# Mutating a nanobody against a bacterial DUF433 protein

The surface that this nanobody covered on its target, a bacterial DUF433 domain-containing protein, was largely helical. It displayed leucines, alanines and a phenylalanine, interspersed with polar and charged side chains.

Target sequence: MEDLLNRITLNPDICHGKPTIRNKRYTVDLILDLLTSGMTEQEILEDYPALEREDIFACLAYAARLTRTKTYIKTA

Starting nanobody: QVQLVESGGGLVQPGGSLRLSCAASGRDSGLDNFSAMAWFRQAPGQGLEAVATILDDQGGTYYADSVKGRFTISRDNSKNTLYLQMNSLRAEDTAVYYCAALRRSGGGRFYWGQGTLVTVSS

A model of the two together, with the target as the first chain:
């Protein structure tokens, strides 16, 4: 049911425990910054070939869900 | 300052269709001001599920596996409106559907609608 969000990992040994993509050193924040700066899906995937199309949508779903709940969960 | 308002929900029999609308209003509410727009849903006792997402470029759409082939996300910039066409509805599609939009050049801010209820029941 939430298979897309399974792509988002919280690993304390990676990027200081920030949300990352499939335990890679790419954060959700990076993807959001690229999108909001005007990069297209195609440009992102060309610049970051380790990423998959679904990773971009996973980042969007993850970030949207956090703001919808209005609940702040601080990570250590 | 941006407001999103969903409409088009209601009661429908299994196999039926509905079209949801999400109208954007307020300052700088033109749809080209959003990097992405999406529909989410929440069934009773369930978490929030991403149903469909559309990017502002021609780069693509995403659909949850549970709705592929039955739902179509689209947008009409001239009406400042995002749509979800829902066909072949099933009981498990019953949920409150929410519209969300990611603002371009705004630090990753999402705007949310209040939701519209869709009930699929015979």
């Amino acid at each position: 049911m939430e298979d897309l969000l399974n792509r988002i990992t919280l690993n304390p040994d990676i990027c200081h425990g920030k949300p990352t993509i499939r335990n890679k050193r790419y954060t959700v924040d990076l993807i959001l910054d690229l999108l909001t700066s005007g990069m297209t899906e195609q440009e992102i995937l060309e610049d970051y070939p380790a990423l998959e199309r679904e990773d971009i949508f996973a980042c969007l779903a993850y970030a949207a869900r956090l703001t919808r709940t209005k609940t702040y969960i601080k990570t250590a | 300052q941006v407001q999103l308002v969903e409409s088009g929900g209601g009661l429908v029999q299994p196999g039926g269709s509905l079209r949801l609308s999400c109208a954007a209003s307020g300052r700088d509410s033109g749809l080209d001001n959003f990097s992405a727009m999406a529909w989410f849903r929440q069934a009773p006792g369930q978490g929030l599920e991403a149903v469909a997402t559309i990017l502002d470029d021609q780069g693509g759409t995403y659909y949850a596996d549970s709705v592929k082939g039955r739902f179509t996300i689209s947008r009409d910039n001239s009406k400042n409106t995002l749509y979800l066409q829902m066909n072949s509805l099933r009981a498990e599609d019953t949920a409150v559907y929410y519209c969300a939009a990611l603002r371009r050049s705004g630090g990753g801010r999402f705007y949310w609608g209040q939701g519209t209820l869709v009930t699929v029941s015979s």

All structures and all changes in binding described here came from computation, not from measurement. Residues are numbered sequentially along each chain, without an antibody numbering scheme. Each design was made from the best one so far, called the baseline, and compared with it. Every mutation lay in one of the nanobody's binding loops, CDR1, CDR2 or CDR3.

## 1. Serine at 57 and leucine at 110

The first design put serine in place of Asp57 in CDR2 and leucine in place of Phe110 in CDR3. Asp57 had only grazed target Thr40, while Phe110 had rested against target Ala63 and Ala64.

Predicted affinity decreased sharply, and the nanobody could not be placed reliably on the target. Alanines leave room for a broad ring that leucine may not replace, but this design did not separate the two mutations.

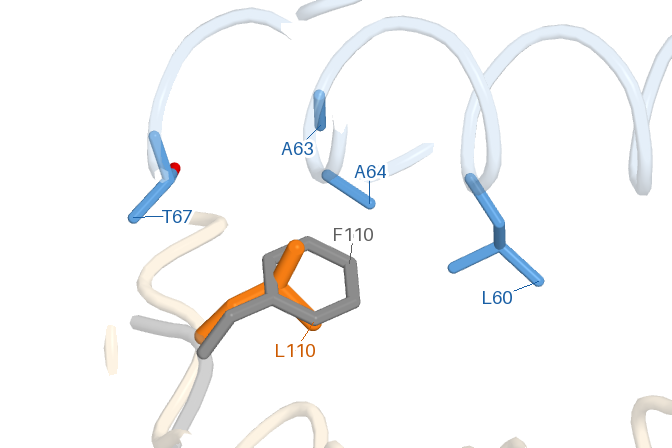
Leucine (orange) in place of Phe110 (gray), with target Leu60, Ala63, Ala64 and Thr67 in blue. Here and below, any dashes link polar atoms that lie close in one sampled model; the description keeps to bonds found in a majority of the models.

## 2. Tryptophan at 62

This design carried tryptophan in place of Tyr62, a CDR2 residue that lay against target Leu4 and Phe57.

It was predicted to bind more tightly and became the baseline. Trp62 kept the same partners, so its larger ring probably covered this hydrophobic patch more fully.

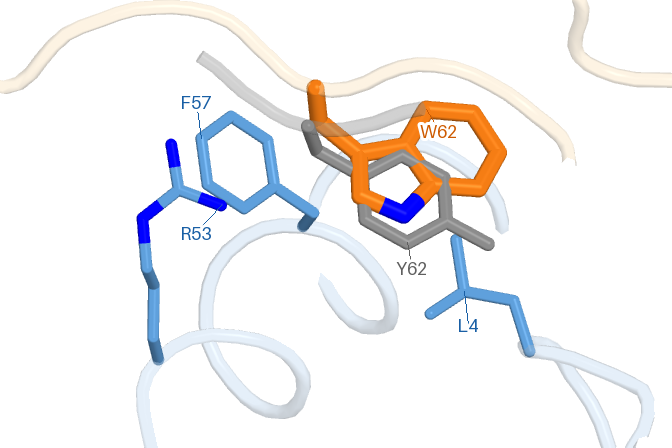
Tryptophan in place of Tyr62, beside target Leu4, Arg53 and Phe57.

## 3. Phenylalanine at 109 and arginine at 110

Two CDR3 neighbors traded side chains, giving phenylalanine in place of Arg109 and arginine in place of Phe110. Arg109 had made no consistent contact, whereas Phe110 had touched target Leu60, Ala63 and Ala64.

The design was predicted to bind far more weakly, with no dependable model of the complex. Burying a charge against a nonpolar patch would plausibly be costly, although the mutation at 109 may also have contributed.

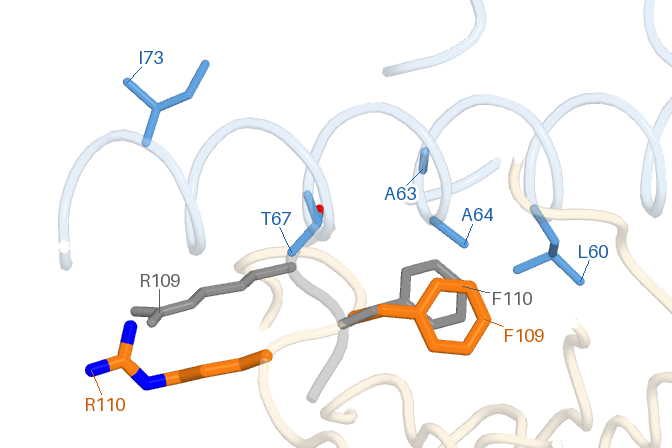
Phenylalanine in place of Arg109 and arginine in place of Phe110, with target Leu60, Ala63, Ala64 and Thr67.

## 4. Alanine at 35

In CDR1, alanine was put in place of Ser35, which had touched target Leu35 and hydrogen-bonded to its backbone.

Predicted affinity increased, and Ala35 joined Trp62 in the baseline. The alanine nestled against target Leu35 and Thr36, while nanobody Arg104 now bonded to the backbone of that leucine. The hydroxyl was apparently dispensable when a methyl group could fill the space and another residue could satisfy the backbone.

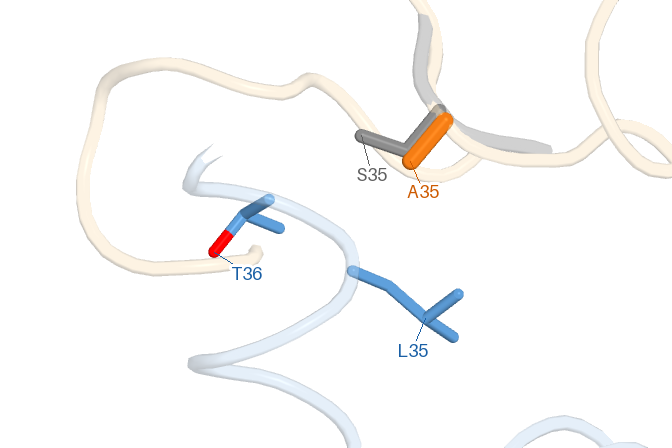
Alanine in place of Ser35, next to target Leu35 and Thr36.

## 5. Tyrosine at 35 and methionine at 111

Tyrosine in place of Ala35 was combined with methionine in place of Tyr111. Ala35 had sat against target Leu35 and Thr36, and Tyr111, in CDR3, had no stable partner on the target.

A large decrease in predicted affinity followed, and the binding orientation became uncertain. Tyrosine may have been too bulky for a site that accepted serine and alanine, but neither mutation was tested alone.

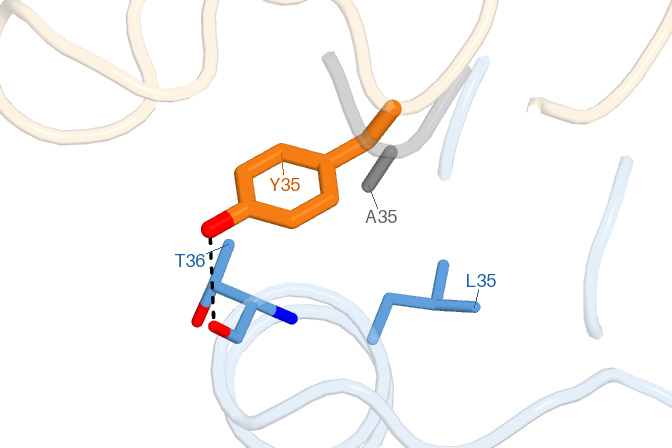
Tyrosine in place of Ala35, with target Leu35 and Thr36.

## 6. Methionine at 110

Here the only mutation was methionine in place of Phe110, whose ring spanned target Leu60, Ala63, Ala64 and Thr67 in the baseline.

This design was predicted to bind more weakly. Methionine reached only Ala64, and the bond from nanobody Arg104 to target Leu35 disappeared. Hydrophobicity alone thus seemed insufficient at this position, where the breadth of the ring probably mattered.

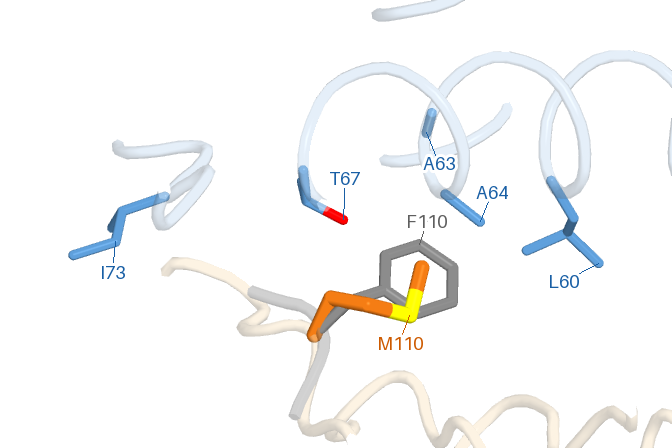
Methionine in place of Phe110, near target Leu60, Ala63, Ala64 and Thr67.

## 7. Isoleucine at 104

Isoleucine was introduced in place of Arg104, the CDR3 residue that hydrogen-bonded to the backbone of target Leu35 and leaned on target Thr36.

Predicted affinity decreased. Isoleucine merely brushed target Leu35, Thr36 and Gly38, and nanobody Phe110 lost contact with target Thr67. Nanobody Ser105 gained a backbone hydrogen bond with target Thr36, which apparently could not make up for the reach and bonding ability of arginine.

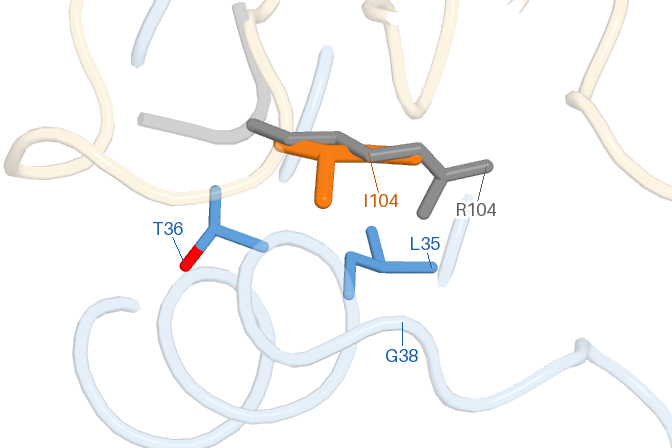
Isoleucine in place of Arg104, with target Leu35, Thr36 and Gly38.

## 8. Phenylalanine at 102

The next design had phenylalanine in place of Leu102, a CDR3 residue in contact with target Thr36.

Predicted affinity was essentially unchanged, so leucine stayed. The ring touched target Leu32 and Leu60 as well as Thr36, and nanobody Trp112 gained a hydrogen bond to target Thr67. The contacts did not explain why these additions brought no benefit.

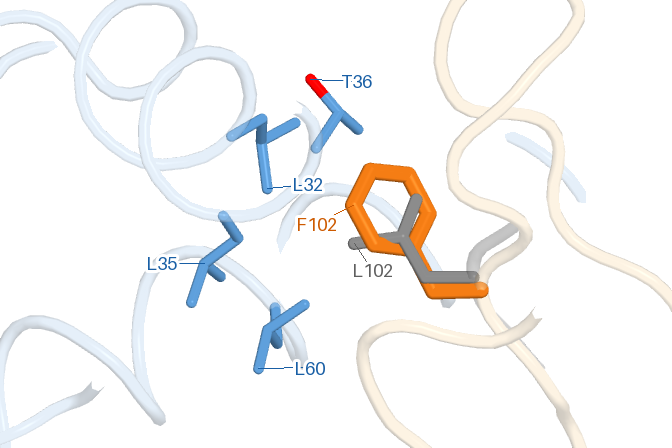
Phenylalanine in place of Leu102, among target Leu32, Leu35, Thr36 and Leu60.

## 9. Asparagine at 60

Asparagine was tried in place of Gly60, a CDR2 residue that only skimmed target Glu41, Arg53 and Phe57.

The design was predicted to bind about as tightly as the baseline and was not kept. Asn60 hydrogen-bonded to target Gln42, while nanobody Leu55 lost contact with target Glu41. The gain and loss may have offset each other, or the new bond may have been worth little more than one to water.

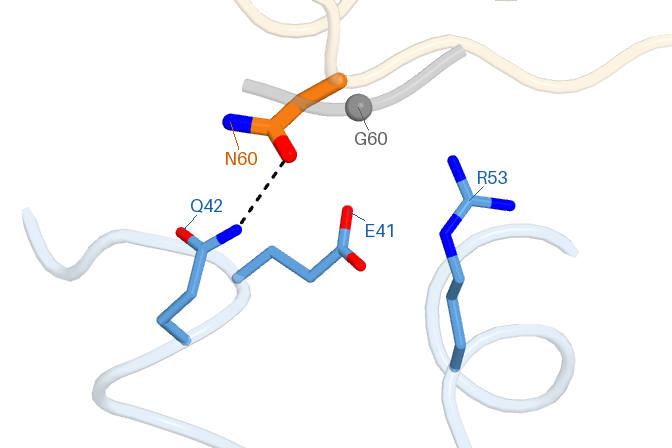
Asparagine in place of Gly60, near target Glu41, Gln42 and Arg53.

## 10. Histidine at 102

This design put histidine in place of Leu102, again altering a contact with target Thr36.

Binding was predicted to be weaker. Histidine touched target Thr36 and Leu60, and nanobody Trp112 bonded to target Thr67. However, nanobody Leu55 parted from target Glu41, and nanobody Arg104 lost its bond to target Leu35. Since leucine and phenylalanine had fared alike, the polarity of histidine was a likelier problem than its ring shape.

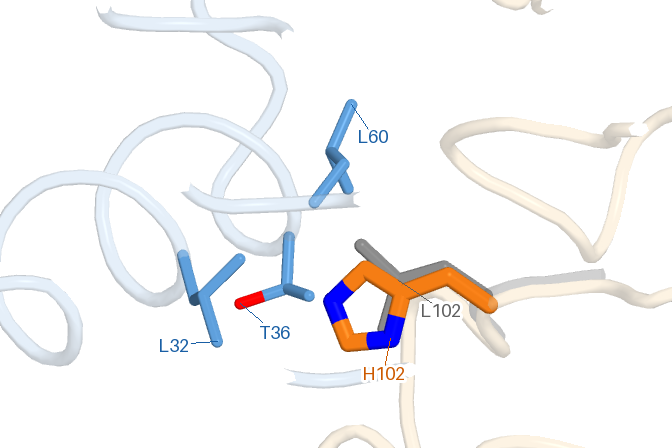
Histidine in place of Leu102, with target Leu32, Thr36 and Leu60.

## 11. Serine at 60 and isoleucine at 61

Serine in place of Gly60 was paired with isoleucine in place of Thr61. The glycine had lightly touched target Glu41, Arg53 and Phe57, and the threonine backbone had hydrogen-bonded to Arg53.

The pair increased predicted affinity, and both mutations entered the baseline. Ser60 lay against target Glu41 and hydrogen-bonded to it, although nanobody Leu55 lost its contact there. Ile61 preserved the backbone bond. A small hydrogen-bond donor suits a neighboring glutamate and offered a plausible explanation, but the gain could be assigned only to the pair.

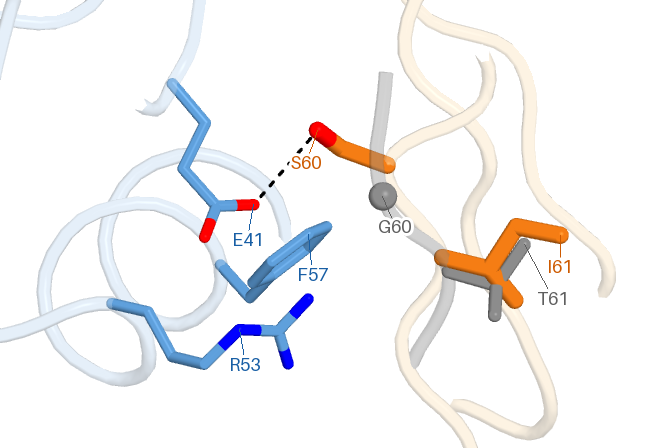
Serine in place of Gly60 and isoleucine in place of Thr61, beside target Glu41, Arg53 and Phe57.

## 12. Arginine at 60

Arginine was put in place of Ser60, the hydrogen-bond partner of target Glu41.

Predicted affinity fell steeply. Despite its complementary charge, arginine touched Glu41 without bonding to it. Nanobody Asp57 also lost its contact with target Thr40 and its bond to the Glu41 backbone. The long side chain probably did not fit without disturbing the loop.

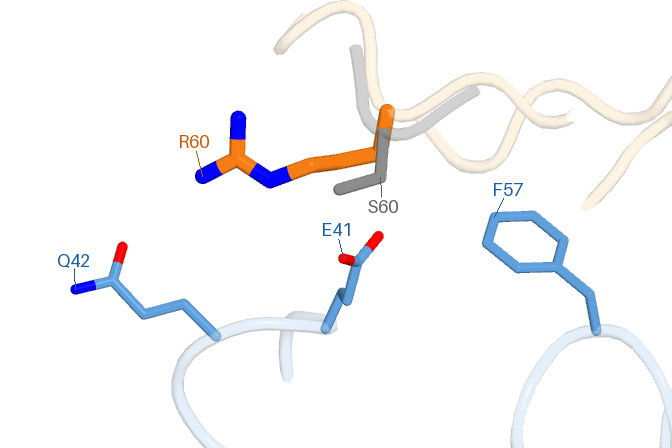
Arginine in place of Ser60, with target Glu41, Gln42 and Phe57.

## 13. Methionine at 60

The same contact with target Glu41 was altered by methionine in place of Ser60.

This design was predicted to bind much more weakly. Methionine rested on Glu41 with no hydrogen bond, and nanobody Asp57 and Arg104 both lost their bonds to the target backbone. Two long side chains, one charged and one neutral, had now fared poorly, which pointed to size as the shared difficulty.

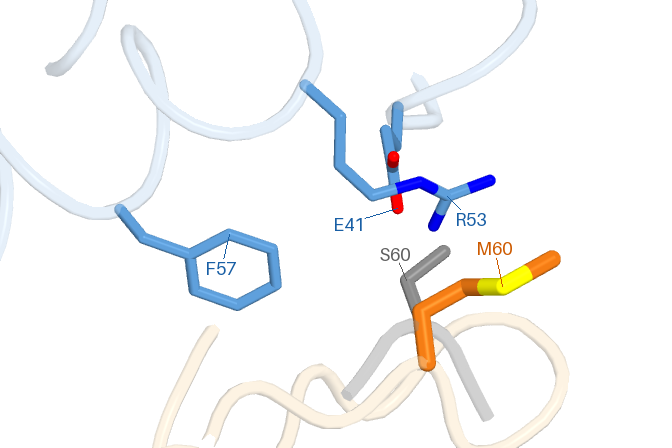
Methionine in place of Ser60, near target Glu41, Arg53 and Phe57.

## 14. Asparagine at 61

This design carried asparagine in place of Ile61, whose backbone hydrogen-bonded to target Arg53.

Predicted affinity held roughly steady, and isoleucine was retained. Asparagine made the same bond, as threonine had, consistent with an interaction that needs no particular side chain. This indirectly favored Ser60 as the source of the gain in design 11.

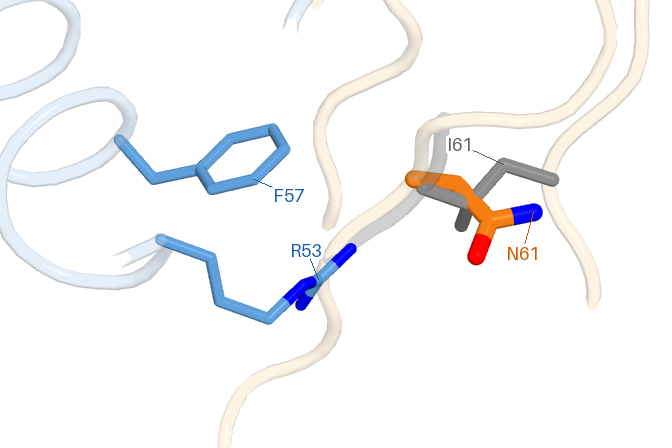
Asparagine in place of Ile61, beside target Arg53 and Phe57.

## 15. Tyrosine at 55

Tyrosine was introduced in place of Leu55, a CDR2 residue that pressed against target Phe57.

The result was a large decrease in predicted affinity. No trustworthy arrangement of the complex emerged, so new contacts could not be assigned. The longer, more rigid side chain and its hydroxyl may have been hard to accommodate beside the target's ring.

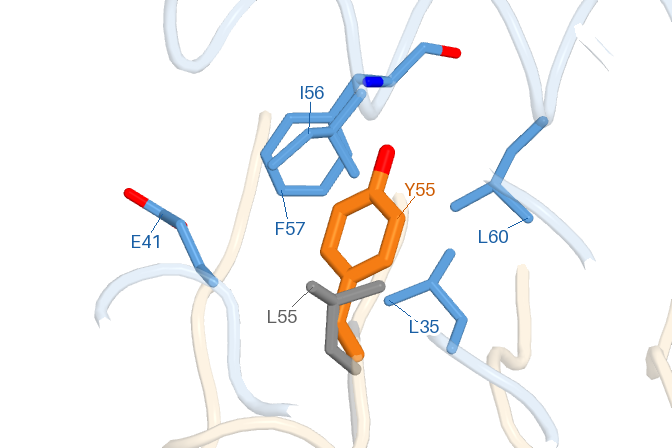
Tyrosine in place of Leu55, overlaid on the baseline's pose, with target Leu35, Glu41, Ile56, Phe57 and Leu60.

## 16. Glycine at 57

Glycine was put in place of Asp57, which in this baseline touched target Thr40 and hydrogen-bonded to the backbone of target Glu41.

Predicted affinity scarcely moved, and the baseline stood. Glycine made no lasting contact, so the aspartate's interactions seemed to be worth little. Their loss was therefore unlikely to explain designs 12 and 13, and leucine at 110 became the stronger suspect in design 1.

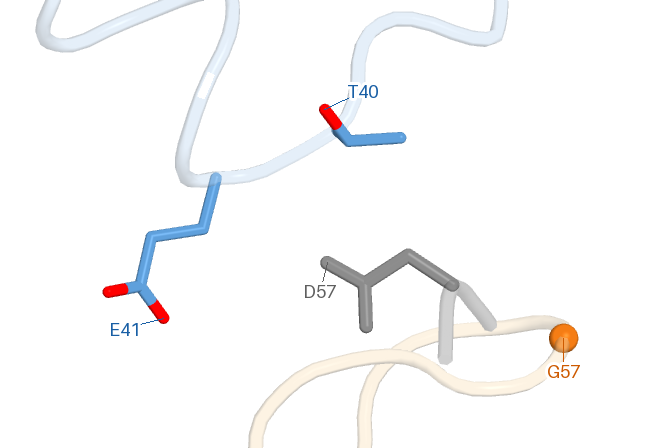
Glycine in place of Asp57, with target Thr40 and Glu41.

## The resulting nanobody

The best of the series was design 11, which carried alanine in place of Ser35, serine in place of Gly60, isoleucine in place of Thr61 and tryptophan in place of Tyr62. It was predicted to bind far more tightly than the starting nanobody, and its interface was modelled with moderate confidence.

Final sequence: QVQLVESGGGLVQPGGSLRLSCAASGRDSGLDNFAAMAWFRQAPGQGLEAVATILDDQGSIWYADSVKGRFTISRDNSKNTLYLQMNSLRAEDTAVYYCAALRRSGGGRFYWGQGTLVTVSS

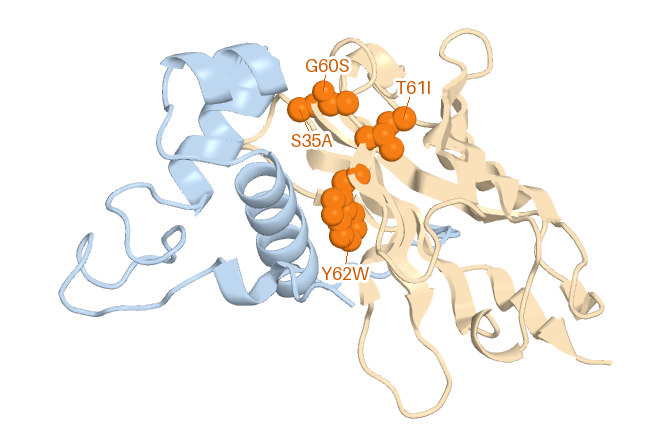
The whole final complex, with the target pale blue, the nanobody pale orange and the side chains that differ from the start as orange spheres.

## What this target wants from a binder

The predictions favored aromatic rings on two hydrophobic patches: nanobody Trp62 on target Leu4 and Phe57, and nanobody Phe110 across target Leu60, Ala63 and Ala64. On the nanobody side, Thr53 and Leu55 also met the first patch, while Ala36 and the framework residues Phe40 and Trp112 met the second.

Elsewhere, they favored small residues at two nanobody positions: alanine at 35, against target Leu35 and Thr36, and serine at 60, bonded to target Glu41, although serine was introduced only together with a mutation at 61. Arginine was preferred to isoleucine at 104, where it bonded to the target backbone, and nonpolar leucine or phenylalanine suited 102. Positions 57 and 61 appeared tolerant.

The mutations to avoid, judged by predicted affinity, were long side chains at 60, tyrosine at 55 and possibly at 35, histidine at 102, and removal of the ring at 110. Extra contacts alone did not ensure tighter predicted binding.